# Tuning a nanobody against an Archaeoglobus fulgidus DUF1905 protein

A tryptophan on one of the target's strands was the landmark of this site, with four residues of the starting nanobody gathered around it. The target was a DUF1905 domain-containing protein from Archaeoglobus fulgidus. No binding experiments back what follows: structures and outcomes alike were computed.

Target sequence: MKIVKPGRIWYKRTKKGELIPEKLLVDLPRTLSGKYSSVHAEIVYHGGSLLREGTVWNEKTAEVYIPVSIAKEMPGDEVEAEIQANGGELKVRFVVR

Starting nanobody: QVQLQESGGGLVQAGGSLRLSCAASGSISRILQMGWYRQAPGKQRELVAVIAGSSTYDADSVKGRFTISRDNAKNTVYLQMDSLRPEDTAVYYCNALIRRGGAQEYWGQGTQVTVSS

The two are predicted to dock like this:
């Protein structure tokens, strides 16, 4: 099962007071809510892609932290999330434009 | 130009409630994140609550008592403040991160909340 939804960027304030991308998020469809605690995420952006393990919090939101090394290299703020669930495994491919 | 206009502050007795509003206006392409900060006399400004999309965060000091929410049609964020304590006394500032080519941060002028014992 593959579902495409808008995702979003969550910003954190650095010690110097700057807001930078911290996490990528997507709300899971109700059919997947409460079924997973973790997610295998792929972060795709203009500078490349990478794989990271993320979490599902509040039973409904899949999230993955963005490495500090690439946070400032992500020029876009439009996020598409491709959600795939295969029994015991949840995968999300976050495309940041 | 983007402007943030806060309202709803005032004087309230401990245990009471207030609802703060912050409306964003002007040339807005997309609001990425909005939030509330507060600054008490002699203290550093601190984060109170943040909302982005359907996701929220509340600071531990206000968790369970304050609720951030939004009305996307009006570009407005709210802070419902219940069970107010004297230590919640501060100037409350609206903050927004807004897309204008790149992400740009805006602040309101602040609204005073005073909680009497």
């Amino acid at each position: 099962m593959k579902i495409v939804k808008p995702g979003r960027i969550w910003y954190k304030r650095t010690k110097k007071g700057e807001l930078i991308p911290e996490k990528l998020l997507v709300d899971l469809p109700r059919t997947l809510s409460g079924k997973y605690s973790s997610v295998h995420a792929e972060i795709v952006y203009h500078g490349g892609s990478l794989l990271r393990e993320g979490t599902v919090w509040n039973e409904k939101t899949a999230e993955v932290y963005i490495p500090v090394s690439i946070a400032k290299e992500m020029p876009g703020d439009e996020v598409e999330a491709e959600i795939q669930a295969n029994g015991g495994e949840l995968k999300v491919r976050f495309v940041v434009r | 130009q983007v402007q943030l206009q806060e309202s709803g502050g005032g004087l309230v007795q401990a245990g009471g409630s207030l609802r703060l509003s912050c409306a964003a206006s002007g040339s807005i392409s997309r609001i990425l994140q909005m939030g509330w900060y507060r600054q008490a006399p002699g203290k550093q400004r601190e984060l109170v609550a943040v909302i982005a999309g359907s996701s929220t965060y509340d600071a531990d000091s206000v968790k369970g008592r304050f609720t951030i929410s939004r009305d996307n049609a009006k570009n407005t964020v709210y802070l419902q403040m219940d069970s107010l304590r004297p230590e919640d006394t501060a100037v409350y500032y609206c903050n927004a991160l807004i897309r204008r080519g790149g992400a740009q941060e805006y602040w309101g002028q602040g609204t005073q909340v005073t909680v009497s014992s």

Numbering runs sequentially along each chain, with no antibody scheme. The binder's CDR2 surrounded that tryptophan, Trp10, with Val50, Ala52, Ser55 and Tyr57. CDR1 and CDR3 met target Tyr11, while binder Arg30, Arg99 and Glu105 formed salt bridges with target Glu78, Asp77 and Arg13, respectively.

## Candidate 1: D58S and E105D

So, D58S plus E105D versus the starting design: the variant was predicted to bind more weakly. In CDR3, Glu105 had paired with target Arg13 and rested against Leu19, whereas Asp58 in CDR2 had no steady partner. The variant could not be placed reliably. A shorter acid may struggle to reach the arginine, but neither swap was tested alone.

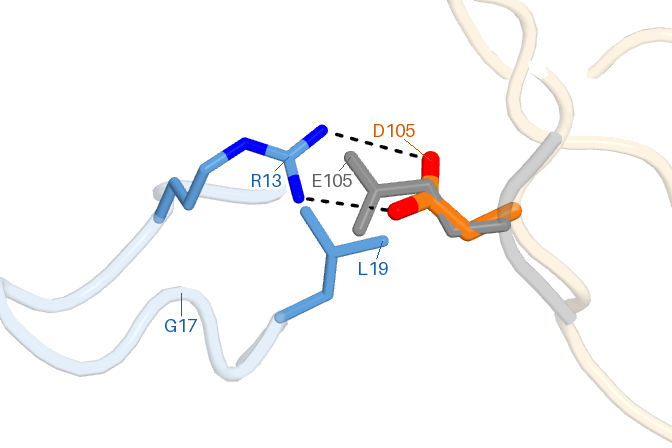
E105D near target Arg13 and Leu19, with the old side chain gray, the new one orange and target residues blue. These views use one predicted model apiece and draw its polar contacts as dashes; the text counts only contacts that most of the models share.

## Candidate 2: G53L and L97F

The modelled complex bearing G53L and L97F was likely far looser than the starting one. Gly53 in CDR2 had grazed target Arg8, and Leu97 in CDR3 had nestled against target Tyr11 and Leu19. Both swaps added bulk, so crowding was plausible, but no dependable pose emerged to show where.

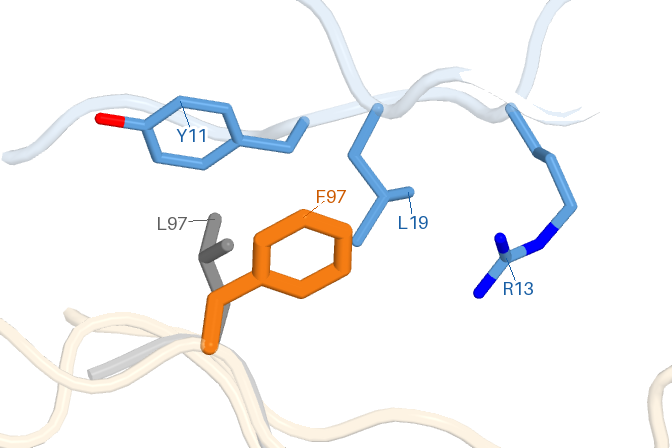
L97F, laid onto the earlier design's pose, beside target Tyr11, Arg13 and Leu19.

## Candidate 3: A52Y

With A52Y swapped in, the nanobody ended up a weaker predicted binder. Ala52 in CDR2 had lain against target Trp10 while its backbone hydrogen-bonded to Arg8. The variant's binding position was uncertain, but such a close approach probably left little room for a ring. The starting design remained the current lead.

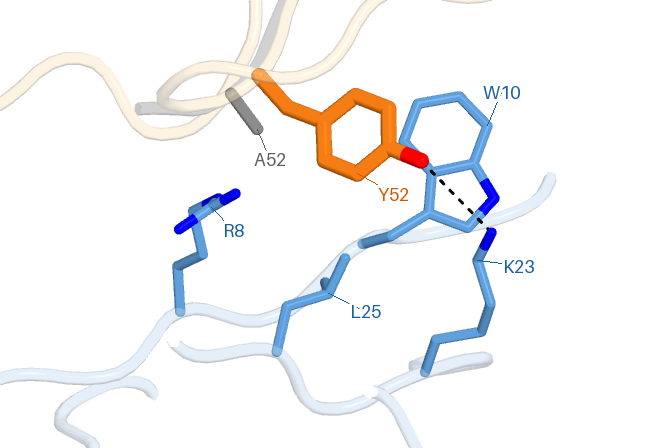
A52Y among target Arg8, Trp10, Lys23 and Leu25.

## Candidate 4: S55H

Binding was computed for S55H, and the result was a large gain over the current lead. Ser55 in CDR2 had touched target Trp10 and hydrogen-bonded to Arg8. Histidine kept Trp10, reached target Leu25, Trp57 and Thr61, and hydrogen-bonded to Glu63. Its ring offers both a flat face and polar nitrogens, which likely suited this mixed patch.

Elsewhere, binder Leu32 gained a backbone hydrogen bond to target Arg8, and framework Tyr37 settled against target Arg13. This candidate became the current lead.

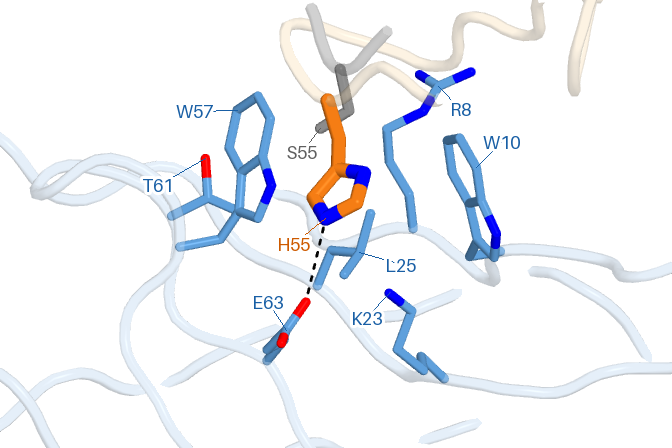
S55H amid target Arg8, Trp10, Leu25, Trp57, Thr61 and Glu63.

## Candidate 5: R30E

So, R30E versus the current lead: the variant bound more weakly in the prediction. By now Arg30 in CDR1 sat near the like charge of target Arg8, so an acid might have offered a salt bridge. Glutamate only brushed Arg8, however. New contacts appeared elsewhere, including binder Ala103 against target Tyr11, leaving the loss unexplained.

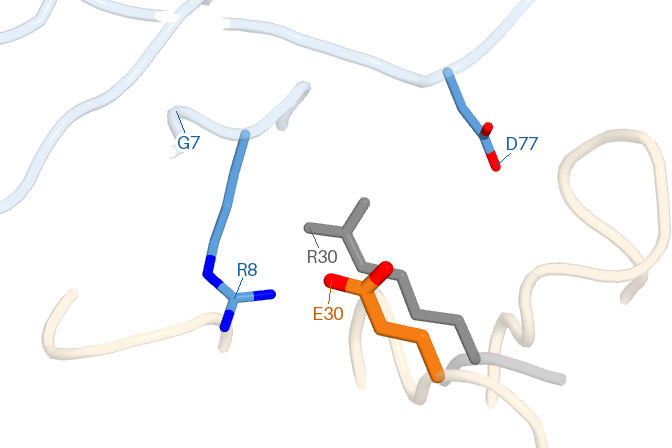
R30E near target Gly7, Arg8 and Asp77.

## Candidate 6: T56A

The complex bearing T56A was predicted to be looser than with the current lead. Threonine and alanine at this CDR2 position both only skimmed target Trp10 and Trp57. Binder Leu32 lost its backbone hydrogen bond to target Arg8, so the cost may have been indirect.

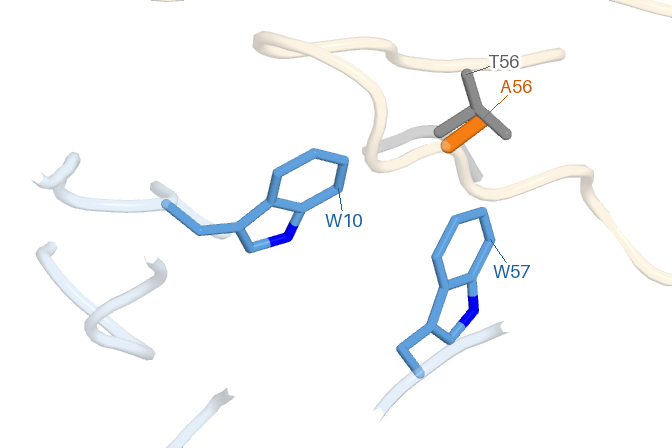
T56A beside target Trp10 and Trp57.

## Candidate 7: T56Y and A103P

Swapping in T56Y and A103P gave a stronger predicted binder. Tyr56 lay against target Trp57, which threonine had hardly reached, and binder His55 gained a hydrogen bond to target Lys23. In CDR3, Pro103 lightly touched target Tyr11 and Asp77, where alanine had made no lasting contact.

Aromatic packing and a stiffer loop were both plausible contributors, though their shares could not be separated. Both swaps were carried forward.

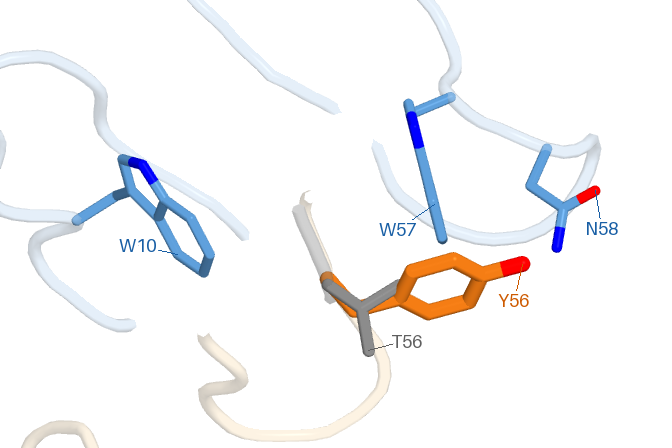
T56Y beside target Trp10, Trp57 and Asn58.

## Candidate 8: I31F

Binding was modelled for I31F, and the result was a loss relative to the current lead. Ile31 in CDR1 had scarcely met target Arg8. Phe31 hydrogen-bonded to it through the backbone, but the ring found no partner. Binder Pro103 also gained contact with target Leu19, so the contacts offered no clear reason for the decline.

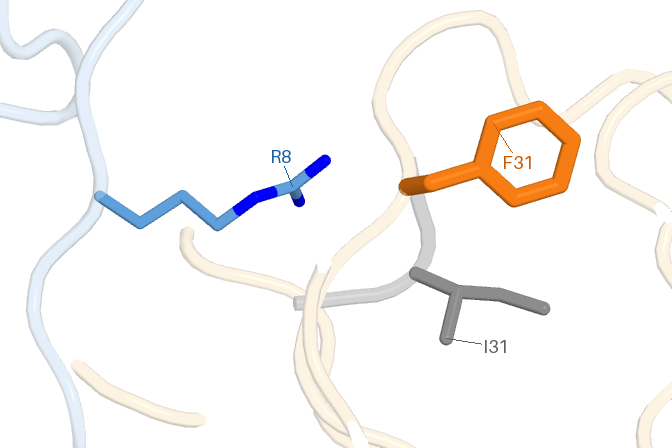
I31F next to target Arg8.

## Candidate 9: Y56E

So, Y56E versus the current lead: weaker binding was predicted. The binder's tyrosine had rested on target Trp57, whereas glutamate made only glancing contact with Trp10 and Trp57. This single swap supported the idea that the ring was useful, since a flexible acid covers an indole poorly.

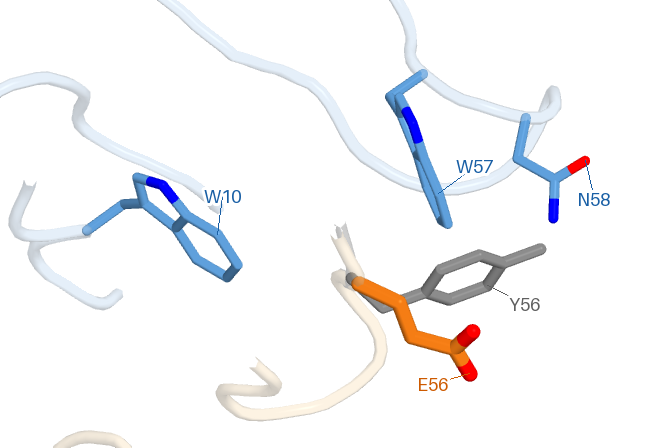
Y56E near target Trp10, Trp57 and Asn58.

## Candidate 10: S54I

The modelled complex bearing S54I was likely about as tight as the current lead's. Ser54 in CDR2 had hydrogen-bonded to target Asp27, while isoleucine leaned on Asp27 and Lys60. Binder Leu32 also lost its backbone bond to target Arg8. New packing may have offset the lost bonds, and serine stayed.

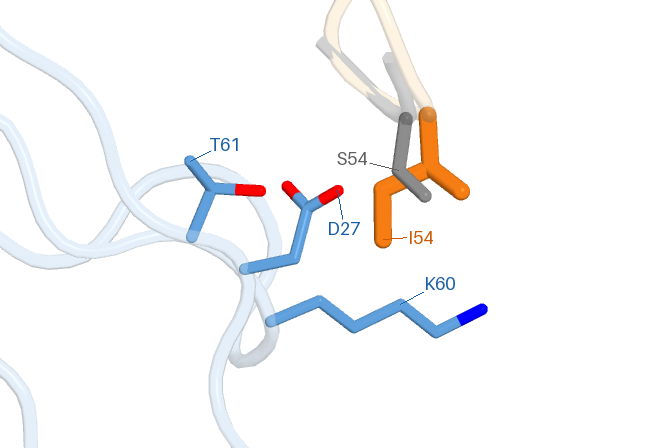
S54I beside target Asp27, Lys60 and Thr61.

## Candidate 11: A52F

With A52F swapped in, the nanobody ended up a much weaker predicted binder. Alanine had fitted against target Arg8 and Trp10. Phenylalanine touched Trp10 and Leu25, but binder His55 lost both its Trp10 contact and its hydrogen bond to target Lys23. The ring apparently competed for the histidine's space, consistent with the crowding suspected for A52Y.

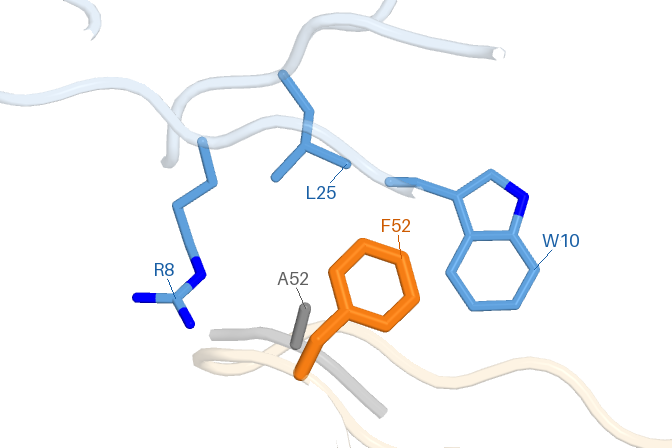
A52F among target Arg8, Trp10 and Leu25.

## Candidate 12: Q33I and S54N

Binding was computed for Q33I with S54N, and the result was a large loss. Gln33 in CDR1 had lain against target Tyr11 and hydrogen-bonded to its backbone. Isoleucine, whose side chain cannot make that bond, contacted Trp10 instead. Binder Asn54 still bonded to target Asp27, and binder Asn95 gained a bond to target Arg13. That made Q33I the likelier cause, though it was not isolated.

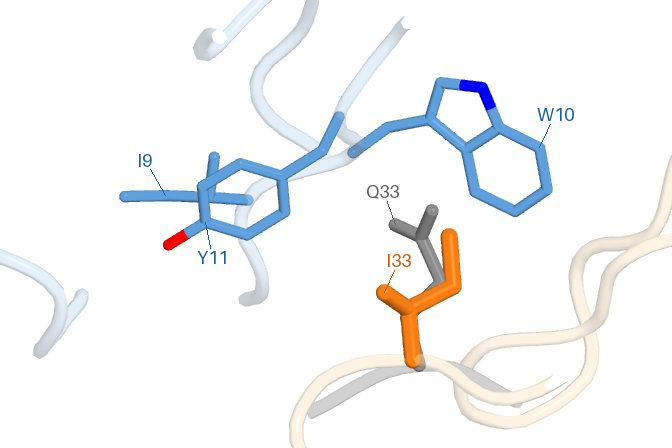
Q33I along target Ile9, Trp10 and Tyr11.

## Candidate 13: Y56T and P103L

So, Y56T plus P103L versus the current lead: the variant was expected to bind more weakly. Thr56 still met target Trp57, and Leu103 sat more firmly on target Tyr11 than proline had, but binder Tyr37 lost its packing against target Arg13. Giving up the broad ring, the rigid proline or both could have been responsible.

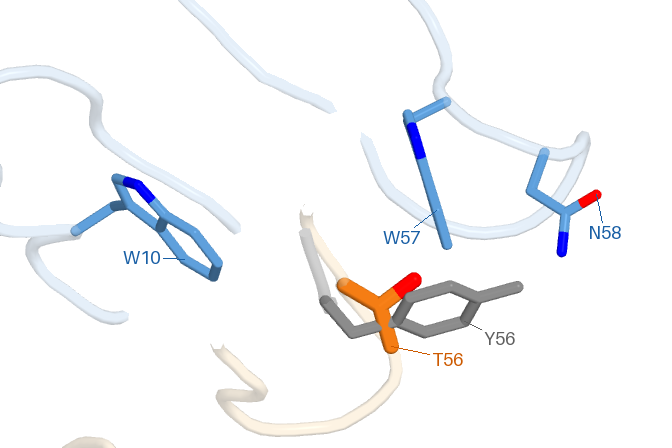
Y56T near target Trp10, Trp57 and Asn58.

## Candidate 14: H55I

The complex bearing H55I was predicted to be far looser than with the current lead. Isoleucine retained the contacts with target Trp10, Leu25 and Trp57 but lost the hydrogen bond to Lys23. Binder Arg70 also came near the like charge of target Arg8, and new hydrogen bonds elsewhere did not compensate. Hydrophobic bulk alone seemed insufficient at position 55.

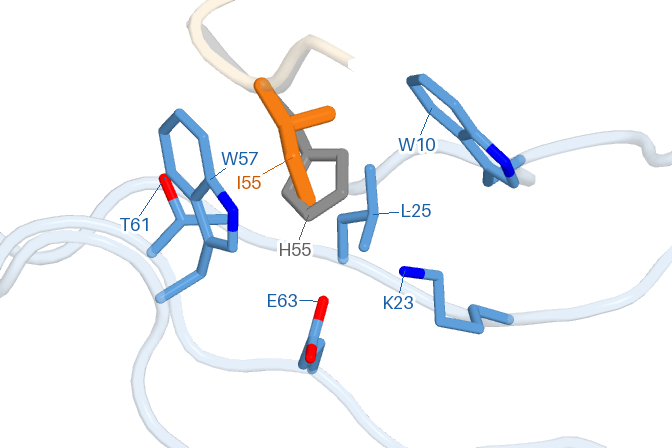
H55I amid target Trp10, Lys23, Leu25 and Trp57.

## Candidate 15: Y57D

Swapping in Y57D left predicted binding about level with the current lead. The binder's Tyr57 in CDR2 had rested against target Trp10, which aspartate only grazed. That contact apparently contributed little, perhaps because other CDR2 residues already covered the tryptophan. The swap was not kept.

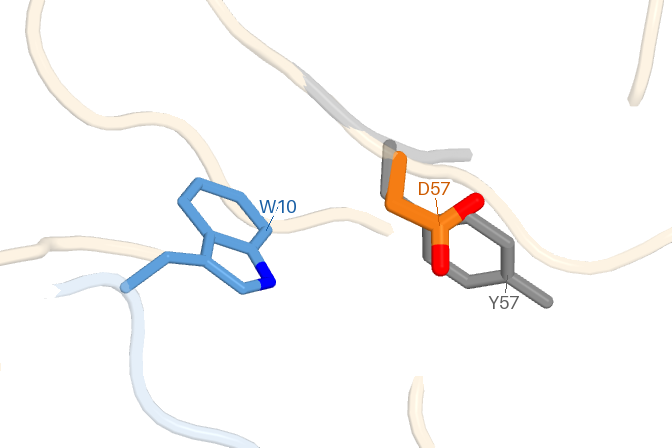
Y57D next to target Trp10.

## Candidate 16: A52Q and E105A

Binding was modelled for A52Q with E105A, and the result was a steep loss. Ala52 had sat against target Arg8 and Trp10, and Glu105 had engaged target Arg13 and Leu19. No trustworthy pose was found. Crowding at 52 and removal of the salt bridge at 105 were both reasonable suspects.

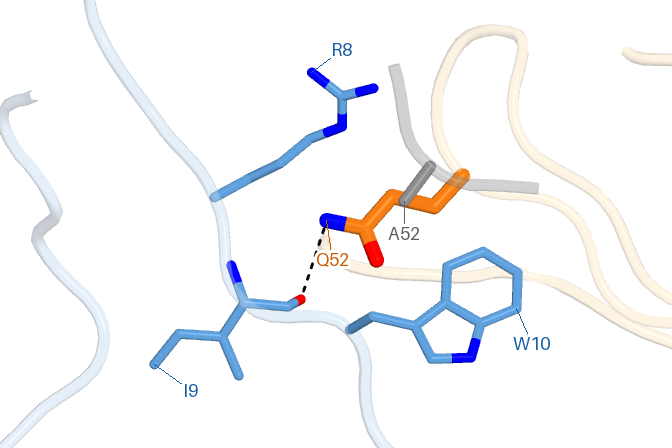
A52Q beside target Arg8, Ile9 and Trp10.

## Candidate 17: G53L

So, G53L versus the current lead: the variant was predicted to bind more tightly. Glycine had hardly reached target Arg8 and Asp27, whereas leucine pressed against both, plus Leu25 and Val26, probably filling unused space. Binder Arg30 gained packing against target Arg8, although binder Leu32 lost its backbone bond there.

This candidate became the current lead. It also cast suspicion on L97F in candidate 2, though the surrounding design had since changed.

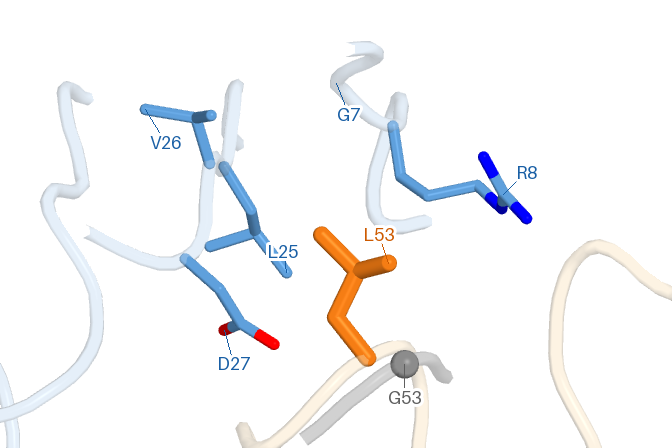
G53L among target Arg8, Leu25, Val26 and Asp27.

## Candidate 18: L32Y and L53F

The modelled complex bearing L32Y and L53F was likely much looser than the current lead's. Phe53 kept leucine's partners and added target Gly7. In CDR1, Leu32 had rested on target Asp77, but tyrosine engaged Arg8 instead. Binder Arg30 lost contact with target Arg8, as did binder Pro103 with target Asp77. The larger rings may have unsettled neighbouring loops, but neither could be blamed alone.

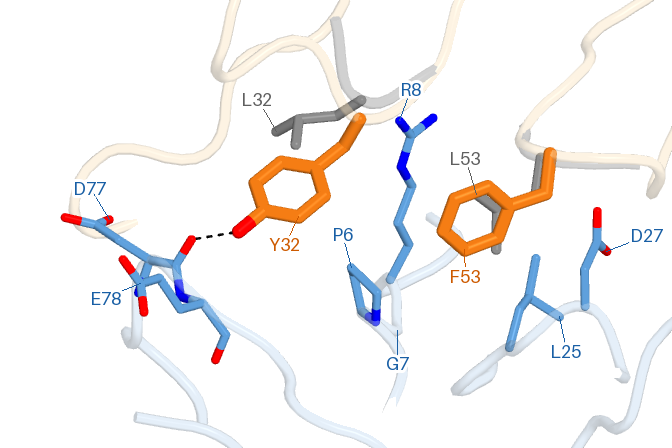
L53F and L32Y near target Gly7, Arg8, Leu25, Asp27 and Asp77.

## What this target wants from a binder

Candidate 17 was the best overall, carrying G53L, S55H, T56Y and A103P. It had a confidently modelled interface and was predicted to bind far better than the starting nanobody.

Final sequence: QVQLQESGGGLVQAGGSLRLSCAASGSISRILQMGWYRQAPGKQRELVAVIALSHYYDADSVKGRFTISRDNAKNTVYLQMDSLRPEDTAVYYCNALIRRGGPQEYWGQGTQVTVSS

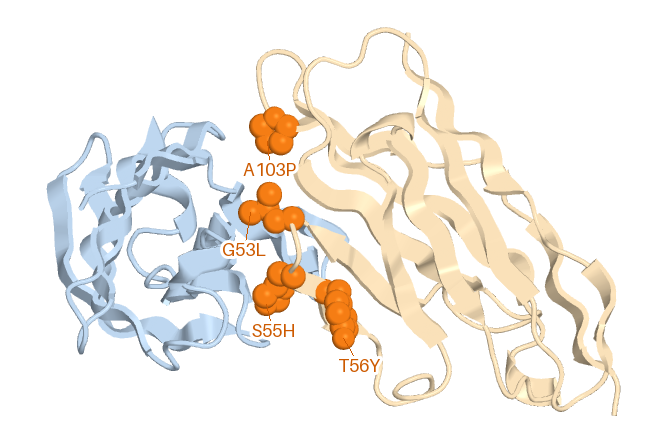
The whole final complex, with the target pale blue, the binder pale orange and side chains changed from the start as orange spheres.

The predictions favored a CDR2 fitted closely to target Trp10, Leu25 and Trp57. That meant a small alanine at binder position 52, leucine at 53, histidine at 55 for both packing and hydrogen bonding, and tyrosine at 56. Positions 54 and 57 looked more forgiving, each tolerating one very different side chain.

Around that core, the favored design kept binder Gln33 bonded to the backbone of target Tyr11, Leu97 against target Tyr11 and Leu19, and Tyr37 and Glu105 holding target Arg13. Binder Leu32 and Pro103 met target Asp77, while Arg99 paired with both Asp77 and Glu78. Support for these choices was less direct, since they were changed only in pairs or not at all.

The predictions argued against bulk at 52, isoleucine at 55, a small or acidic residue at 56, glutamate at 30 and phenylalanine at 31. Extra contacts alone were a poor guide: a larger side chain seemed to help when it reached free target surface without displacing its neighbours.